Side-chain swaps in an antibody Fv against a bacterial MoaD/ThiS family protein

The target was FIG038648, a bacterial protein of the MoaD and/or ThiS families. Its site comprised a C-terminal tail, a neighbouring loop and strand, an acidic stretch and parts of two helices.

Target sequence: MPKVKIPTPLRQYTGGESQVDVGGGTAGDALGNLATEYPDLKQHLYTGDGKLRSFVNVYKGDEDIRYLDGPDTEVGEGDELSIIPSIAGGRCL

Starting Fv: VH: QVQLVQSGAEVKKPGSSVKVSCKASGYTNTYAYFSWVRQAPGQGLEYLGIIALDDGETNYNEKFKGRVTITADKSTSTAYMELSSLRSEDTAVYYCARKPIPRRPGEQKAPVWGQGTMVTVSS VL: DVVMTQSPLSLPVTLGQPASISCRSSQSVEDSEGNTWLYWFQQRPGQSPRRLIYKVSNRDSGVPDRFSGSGSGTDFTLKISRVEAEDVGVYYCMQGDILTITFGQGTKLEIK

Computed backbone of the complex, before any changes:
Amino acid sequence: MPKVKIPTPLRQYTGGESQVDVGGGTAGDALGNLATEYPDLKQHLYTGDGKLRSFVNVYKGDEDIRYLDGPDTEVGEGDELSIIPSIAGGRCL
Amino acid sequence: QVQLVQSGAEVKKPGSSVKVSCKASGYTNTYAYFSWVRQAPGQGLEYLGIIALDDGETNYNEKFKGRVTITADKSTSTAYMELSSLRSEDTAVYYCARKPIPRRPGEQKAPVWGQGTMVTVSS
Amino acid sequence: DVVMTQSPLSLPVTLGQPASISCRSSQSVEDSEGNTWLYWFQQRPGQSPRRLIYKVSNRDSGVPDRFSGSGSGTDFTLKISRVEAEDVGVYYCMQGDILTITFGQGTKLEIK
């Protein structure tokens, strides 16, 4: 199963877990399954219309999935996804 | 090289609105943030808000919430900032800045700035 | 709401001499991951702002090594080891924590 690394600010919504094993063949599926397992996390990953927030960066390994296939990026056994919030101005300026 | 060109200076009356454009040209992609910062004459810098070019999601400085609207047209790599209900204290140079979304977590690139747009609000 | 306070606000310096600009935040600008989101910008007369330093002490590409940043907690410093004529302008510190972005008031560096 792919592993999703949870940034410290969001661990309160995963019961304190820093990593969660999730099902799914794509990054989009894995994130969706994560939000289904931890419903309180959903509003921090997705907008009200169900789109992944642009200010939440998702990396497969060391590359942002926007530069791969986005939500359709294939993920499998041994792959890691990382969630990194990016709203802070230092990341945007 | 990316360049940002902003729309020209504007003179507005109190209570009206202004819309400033910021067009990116050169080697660009849709995975970028546009930020808006203003500077009143003789004063410091003040953050207004940000937009992600690819899907139009925004985040605003709470001070301007309700008066500022930031939009983008990804087909032209252009961001827009509209400020409504103008007051004399909104007189400032308005800057846009563009930064690509980092490809890798540790990647750091300095933002590119537009030339600034003077907006004067006077009665 | 993080307030960034710079001192001095006006800094006349003789060419070739060092300059030091202080920035103090009203609360820590370190996130829970240990990153300190403290930045320095330069604005030359009539120009747009330019980032010099990111995350306390890291120079952006093309920034001369006479510029250095340091500090921790709530106290940060920008130093210019040998001021040159092109360094005239206003210097701003900025914090960019999770929720907000705030700039210091600016320090105007002049050649005397």

All structures and binding outcomes were computed predictions, with no experiment behind them. Numbering is sequential along each chain and follows no antibody scheme. Binder residues are marked VH or VL, and unmarked residues belong to the target.

At the start, VH CDR-H1 and CDR-H2 surrounded Phe55, CDR-H3 reached across Asp62, Glu63 and Tyr67, and both chains enclosed the terminal Leu93. Each mutant was built on the best design so far, called the reference, and compared with it.

With arginine in place of VH Ile101, the complex was predicted to form about as readily, and the reference stood. Both residues touched Arg66 and made a main-chain hydrogen bond to Tyr67. Arginine added bonds to Asn57 and the Ser54 backbone, but its charge lay near that of Arg66, which may have cancelled the benefit.

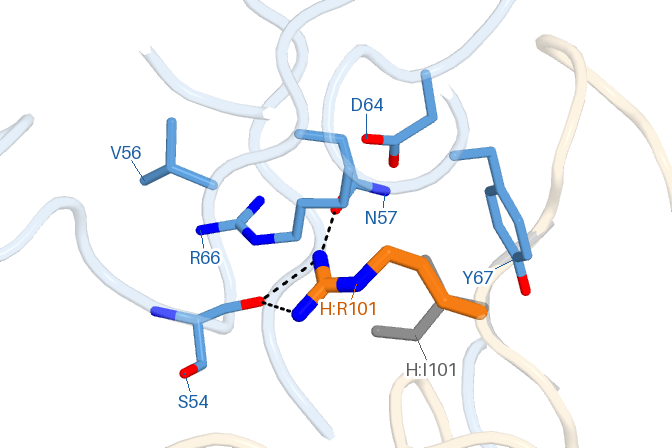
VH Ile101 (gray) and the arginine replacing it (orange) are shown with target Ser54, Asn57, Arg66 and Tyr67 (blue). Each close-up shows one of several predicted models, with close polar atoms joined by dashes; a bond that most other predictions lack is treated as absent in the text.

For tryptophan in place of VH Arg103, the verdict was that predicted binding worsened, and arginine stayed. Tryptophan preserved the packing against Glu63 and Tyr67 and the main-chain bond to Asp64. It could not preserve the salt bridge to Glu63, the likely source of the loss.

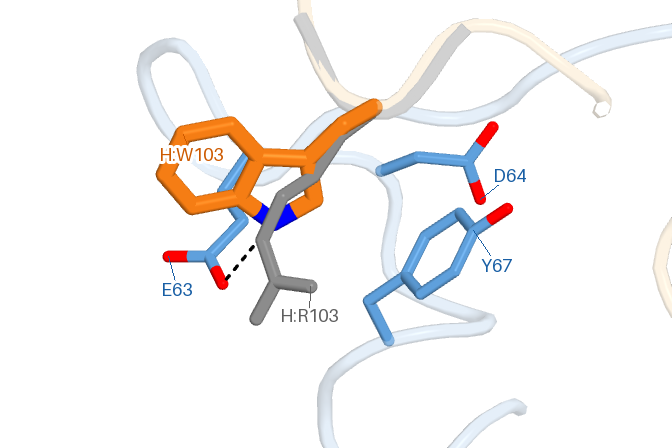
Tryptophan in place of VH Arg103, with target Glu63, Asp64 and Tyr67.

The mutant with leucine in place of VH Asp55 showed a gain in predicted binding and became the reference. This CDR-H2 position gave up a hydrogen bond to Ser54 and instead rested against Lys51, whose long hydrocarbon stem can suit a nonpolar partner. The swap may also have eased charge crowding between VH Asp54 and VH Glu57.

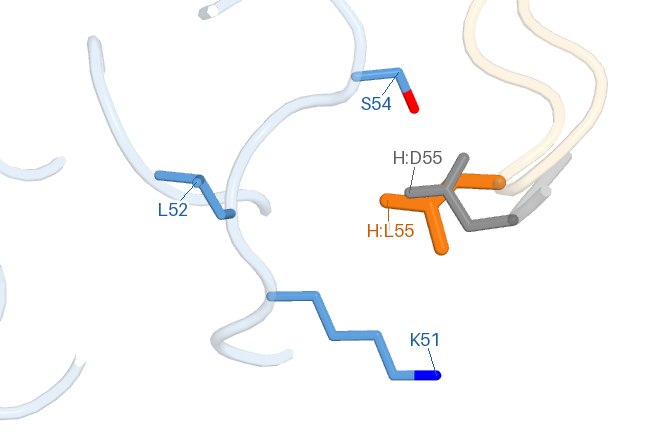
Leucine in place of VH Asp55, with target Lys51, Leu52 and Ser54.

With lysine in place of VL Glu33, the modelled complex formed less readily, and the swap was dropped. The CDR-L1 glutamate had hydrogen-bonded to Thr8, whereas lysine only grazed it. Thr8 apparently favored an acceptor, a role that a charged amino group cannot fill.

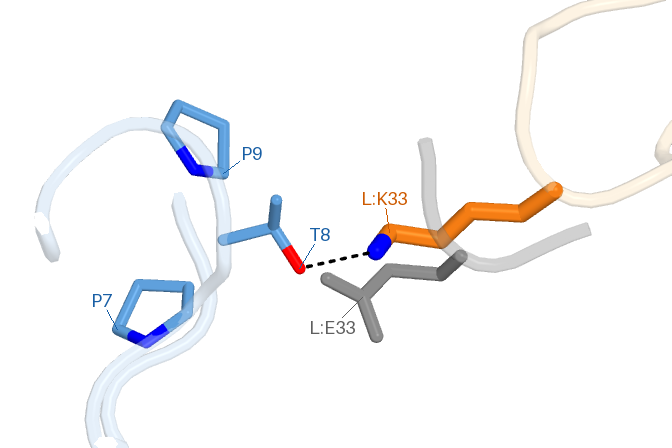
Lysine in place of VL Glu33, with target Pro7, Thr8 and Pro9.

For asparagine in place of VH Gln108 together with serine in place of VL Leu99, predicted binding improved, and both entered the reference. Neither original residue had held a steady target contact. The asparagine merely brushed Leu93 and the serine stayed out of contact, although VL Tyr39 gained packing on Leu93. These small changes did not clearly explain the gain, and neither swap could be credited alone.

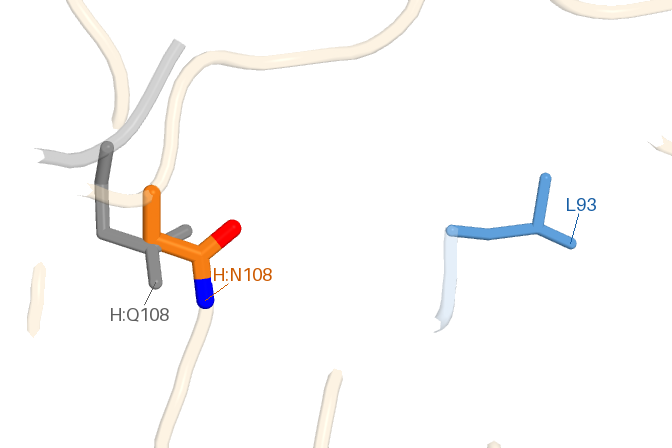
Asparagine in place of VH Gln108, with target Leu93.

The mutant with phenylalanine in place of VL Tyr39 was level with the reference in predicted binding and was not kept. Without its hydroxyl, the ring lay against Gly90 instead of Leu93, seemingly trading one tail contact for another of similar worth.

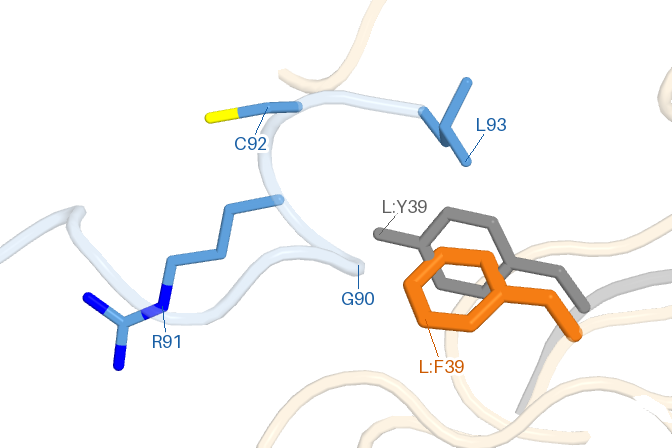
Phenylalanine in place of VL Tyr39, with target Gly90 through Leu93.

With glutamate in place of VH Pro102 and lysine in place of VL Asp97, the complex was expected to form about as readily, so neither was retained. Proline had only skimmed the target, while glutamate made a salt bridge to Arg91 and a main-chain bond to Asn57. The VL position remained in light contact around Ile87. Its neighbours gained backbone bonds to Gly89, but VH Tyr33 lost its bond to Ser86. Added polar contacts thus brought no net advantage, perhaps because burying charges carries a cost.

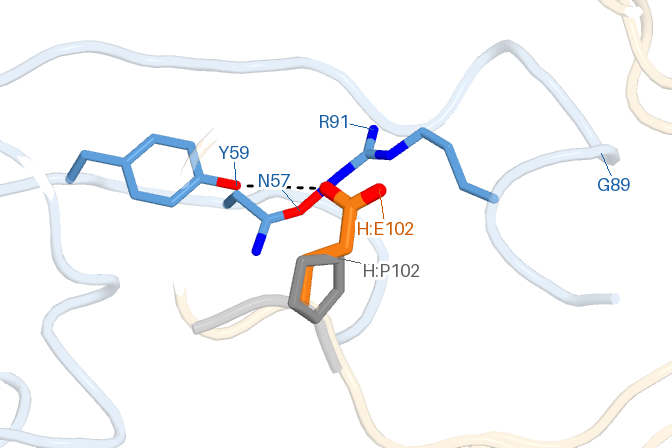
Glutamate in place of VH Pro102, with target Asn57, Tyr59, Gly89 and Arg91.

For phenylalanine in place of VH Tyr33, computed binding improved, giving a new reference. The CDR-H1 tyrosine had lain against Phe55 and hydrogen-bonded to Ser86 and the Ser54 backbone. Phenylalanine packed against all three. In addition, VH Glu57 gained contact with Thr47 and a bond to Ser54, and VH Tyr31 settled against Tyr67. A buried hydroxyl must repay the cost of leaving water, and this one may not have done so.

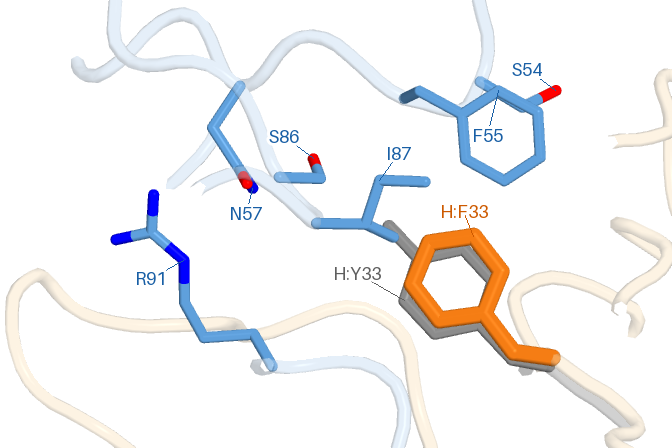
Phenylalanine in place of VH Tyr33, with target Ser54, Phe55 and Ser86.

The mutant combining isoleucine in place of VH Pro105 with glycine in place of VL Ile98 matched the reference in predicted binding and was set aside. Isoleucine covered Tyr59 and Asp62 as proline had, and added a main-chain bond to Asp62. Glycine came just within reach of Ala88 and Gly89, from a position that had lacked steady contact. The existing packing was largely conserved, consistent with the tie.

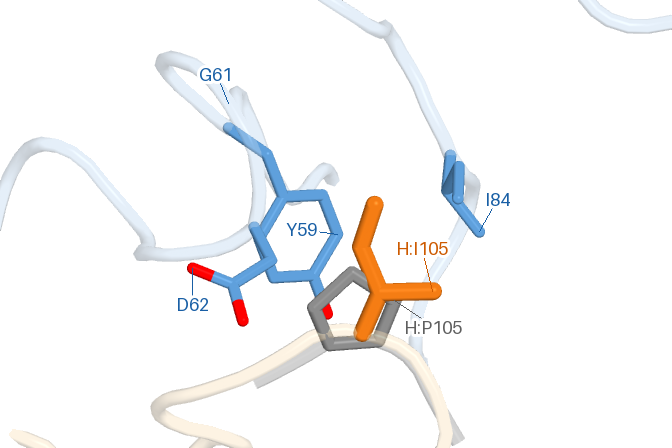
Isoleucine in place of VH Pro105, with target Tyr59, Gly61, Asp62 and Ile84.

With leucine in place of VH Asp54 and arginine in place of VH Pro102, the complex was predicted to form far less readily, and the pair was rejected. The aspartate had hydrogen-bonded to Ser54, whereas leucine found no lasting partner. Arginine kept the main-chain bond to Asn57 that proline made in this reference and added bonds to Asn57, Tyr59 and Ser86. Elsewhere, VH Tyr31 lost its packing on Tyr67, and VL Ile101 its packing on Cys92. The missing Ser54 bond, the bulk of arginine or both could have been responsible.

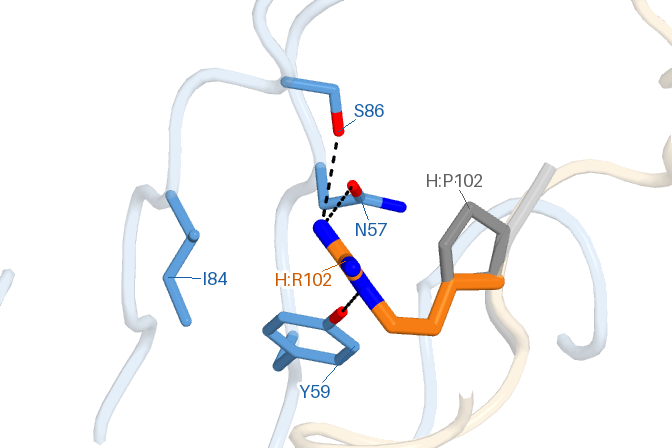
Arginine in place of VH Pro102, with target Asn57, Tyr59, Ile84 and Ser86.

For aspartate in place of VH Leu55, a return to the starting residue, predicted binding worsened, and leucine remained. Aspartate recovered its bond to Ser54 but gave up Lys51. Meanwhile VH Asp54 and VH Glu57 each lost a bond to Ser54, suggesting that the carboxylates competed for one serine. Leucine had now been preferred in two different backgrounds.

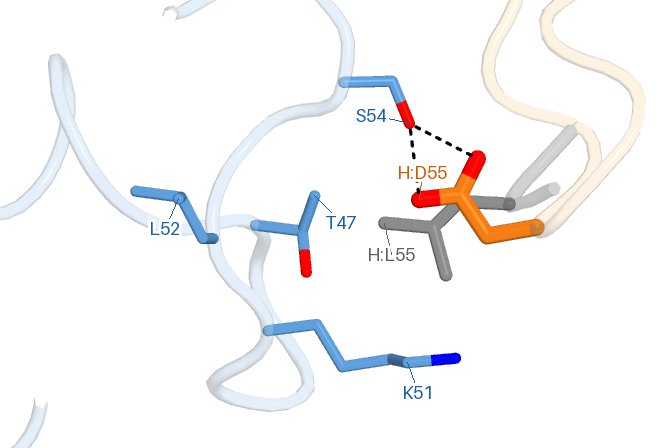
Aspartate in place of VH Leu55, with target Thr47, Lys51 and Ser54.

The mutant with lysine in place of VH Pro102 showed parity in predicted binding, leaving the reference unchanged. The bond to Asn57 came from the main chain and survived the swap. A long, positive side chain was therefore not necessarily harmful here.

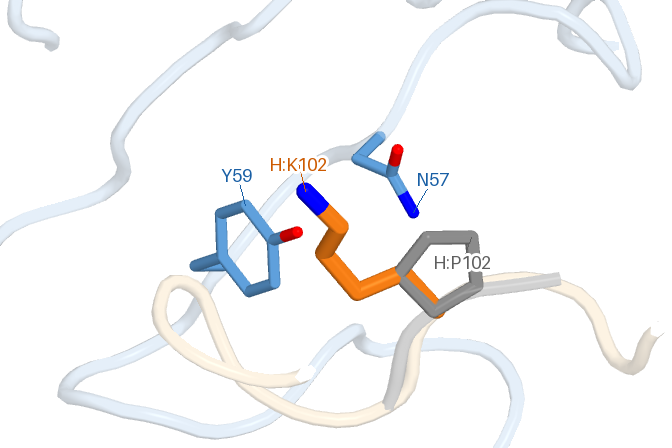
Lysine in place of VH Pro102, with target Asn57 and Tyr59.

With methionine in place of VL Tyr39, the modelled complex formed about as readily, and tyrosine was kept. In this reference the tyrosine bonded to the Gly90 backbone and pressed against Gly90 and Leu93, which methionine scarcely reached. New contacts may have compensated, including VL Phe41 against Leu93 and a salt bridge from VL Asp31 to Arg91.

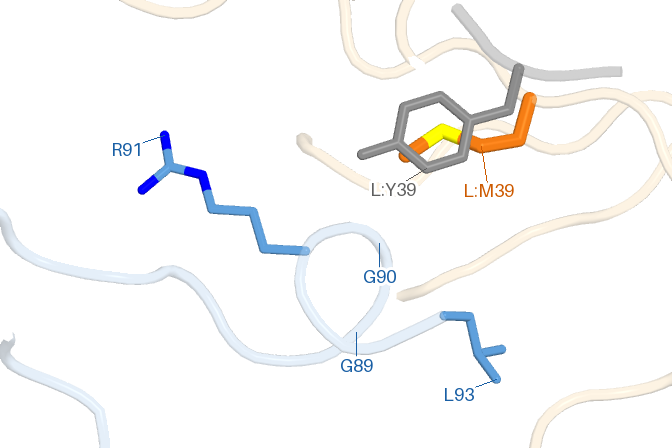
Methionine in place of VL Tyr39, with target Gly90, Arg91 and Leu93.

For leucine in place of VL Tyr39, predicted binding held steady, as did the reference. Leucine also forfeited the Gly90 bond and most of the packing, this time with no gains elsewhere. The tyrosine therefore seemed to contribute less than its contacts implied.

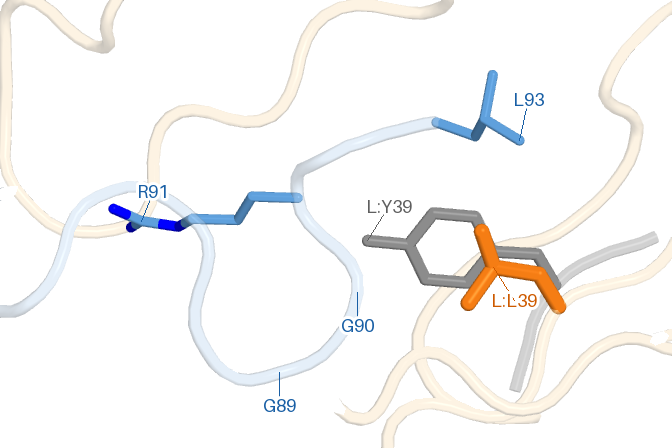
Leucine in place of VL Tyr39, with target Gly90, Arg91 and Leu93.

The mutant with tyrosine in place of VH Arg103 showed a loss in predicted binding and was discarded. Tyrosine retained the packing on Glu63 and Tyr67 and the backbone bond to Asp64, but offered Glu63 a neutral hydrogen bond instead of a salt bridge. Taken with the tryptophan mutant, this pointed to charge as the useful property.

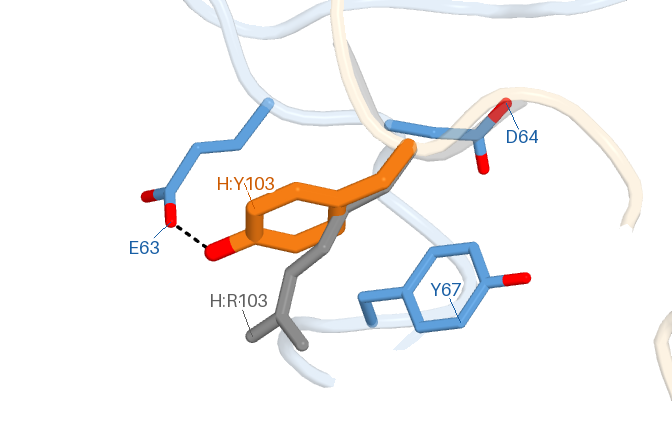
Tyrosine in place of VH Arg103, with target Glu63, Asp64 and Tyr67.

With glycine in place of VL Ile98 as the only swap, the complex was expected to form about as readily, and the reference stood. This CDR-L3 isoleucine had no stable target contact to lose, and glycine only brushed Ile87 and Gly89.

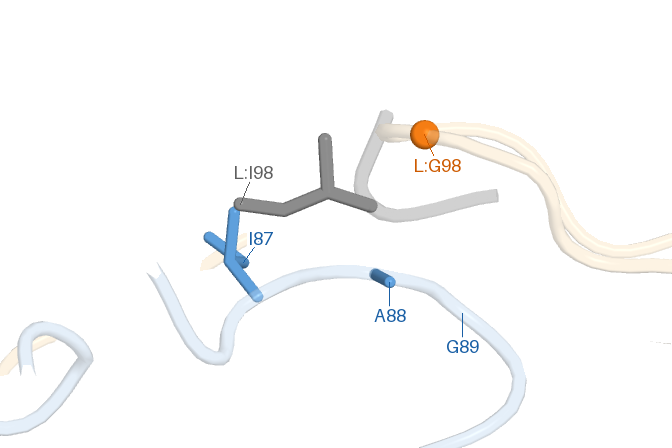
Glycine in place of VL Ile98, with target Ile87, Ala88 and Gly89.

For arginine in place of VL Gly96, computed binding was essentially unchanged, and the swap was not adopted. Glycine had made a main-chain bond to Gly90. Arginine instead bonded to the Ile87 backbone and lay against Ile87 and Gly90, while VL Trp37 lost its packing on Arg91. The gains and losses appeared to balance.

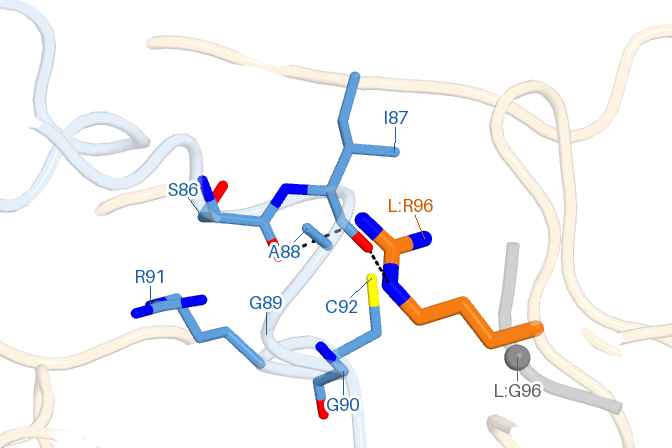
Arginine in place of VL Gly96, with target Ile87, Gly90 and Arg91.

The best design overall carried phenylalanine in place of VH Tyr33, leucine in place of VH Asp55, asparagine in place of VH Gln108 and serine in place of VL Leu99. Its predicted binding was far better than that of the start, and its interface was modelled with confidence.

Final Fv: VH: QVQLVQSGAEVKKPGSSVKVSCKASGYTNTYAFFSWVRQAPGQGLEYLGIIALDLGETNYNEKFKGRVTITADKSTSTAYMELSSLRSEDTAVYYCARKPIPRRPGENKAPVWGQGTMVTVSS VL: DVVMTQSPLSLPVTLGQPASISCRSSQSVEDSEGNTWLYWFQQRPGQSPRRLIYKVSNRDSGVPDRFSGSGSGTDFTLKISRVEAEDVGVYYCMQGDISTITFGQGTKLEIK

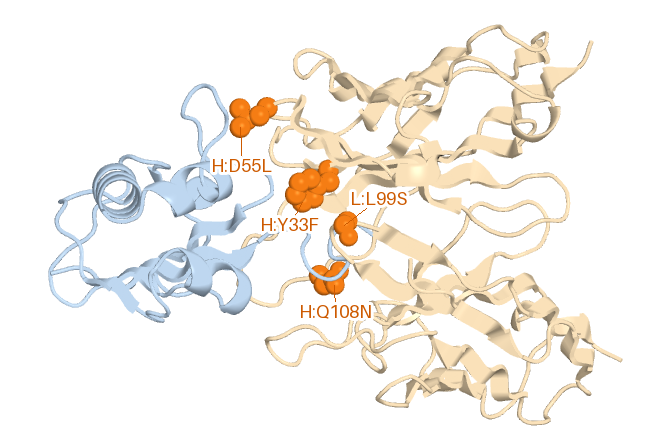
The final complex is shown with the target in pale blue, the binder in pale orange and the side chains that differ from the start as orange spheres.

Against this target, the predictions favored nonpolar packing along the loop from Lys51 to Phe55, with phenylalanine at VH 33 and leucine at VH 55. They also favored a positive side chain at VH 103 facing Glu63 and a hydrogen-bond acceptor at VL 33 facing Thr8. VH Asn108 and VL Ser99 were supported only as a pair.

In the final model, VH Asp54 and VH Glu57 bonded to Ser54, and the glutamate also paired with Arg53. VH Lys99 and VL Arg51 held the backbone of the tail, while VH Pro111, VH Trp113, VL Met94 and VL Ile101 made a nonpolar pocket for Leu93. None of these was swapped alone, so their importance was inferred mainly from contacts.

The predictions argued against neutral aromatics at VH 103, lysine at VL 33, another carboxylate at VH 55, and leucine at VH 54 combined with arginine at VH 102. VH 101 and 105 and VL 39, 96 and 98 tolerated the swaps tried without benefiting, even where new hydrogen bonds appeared.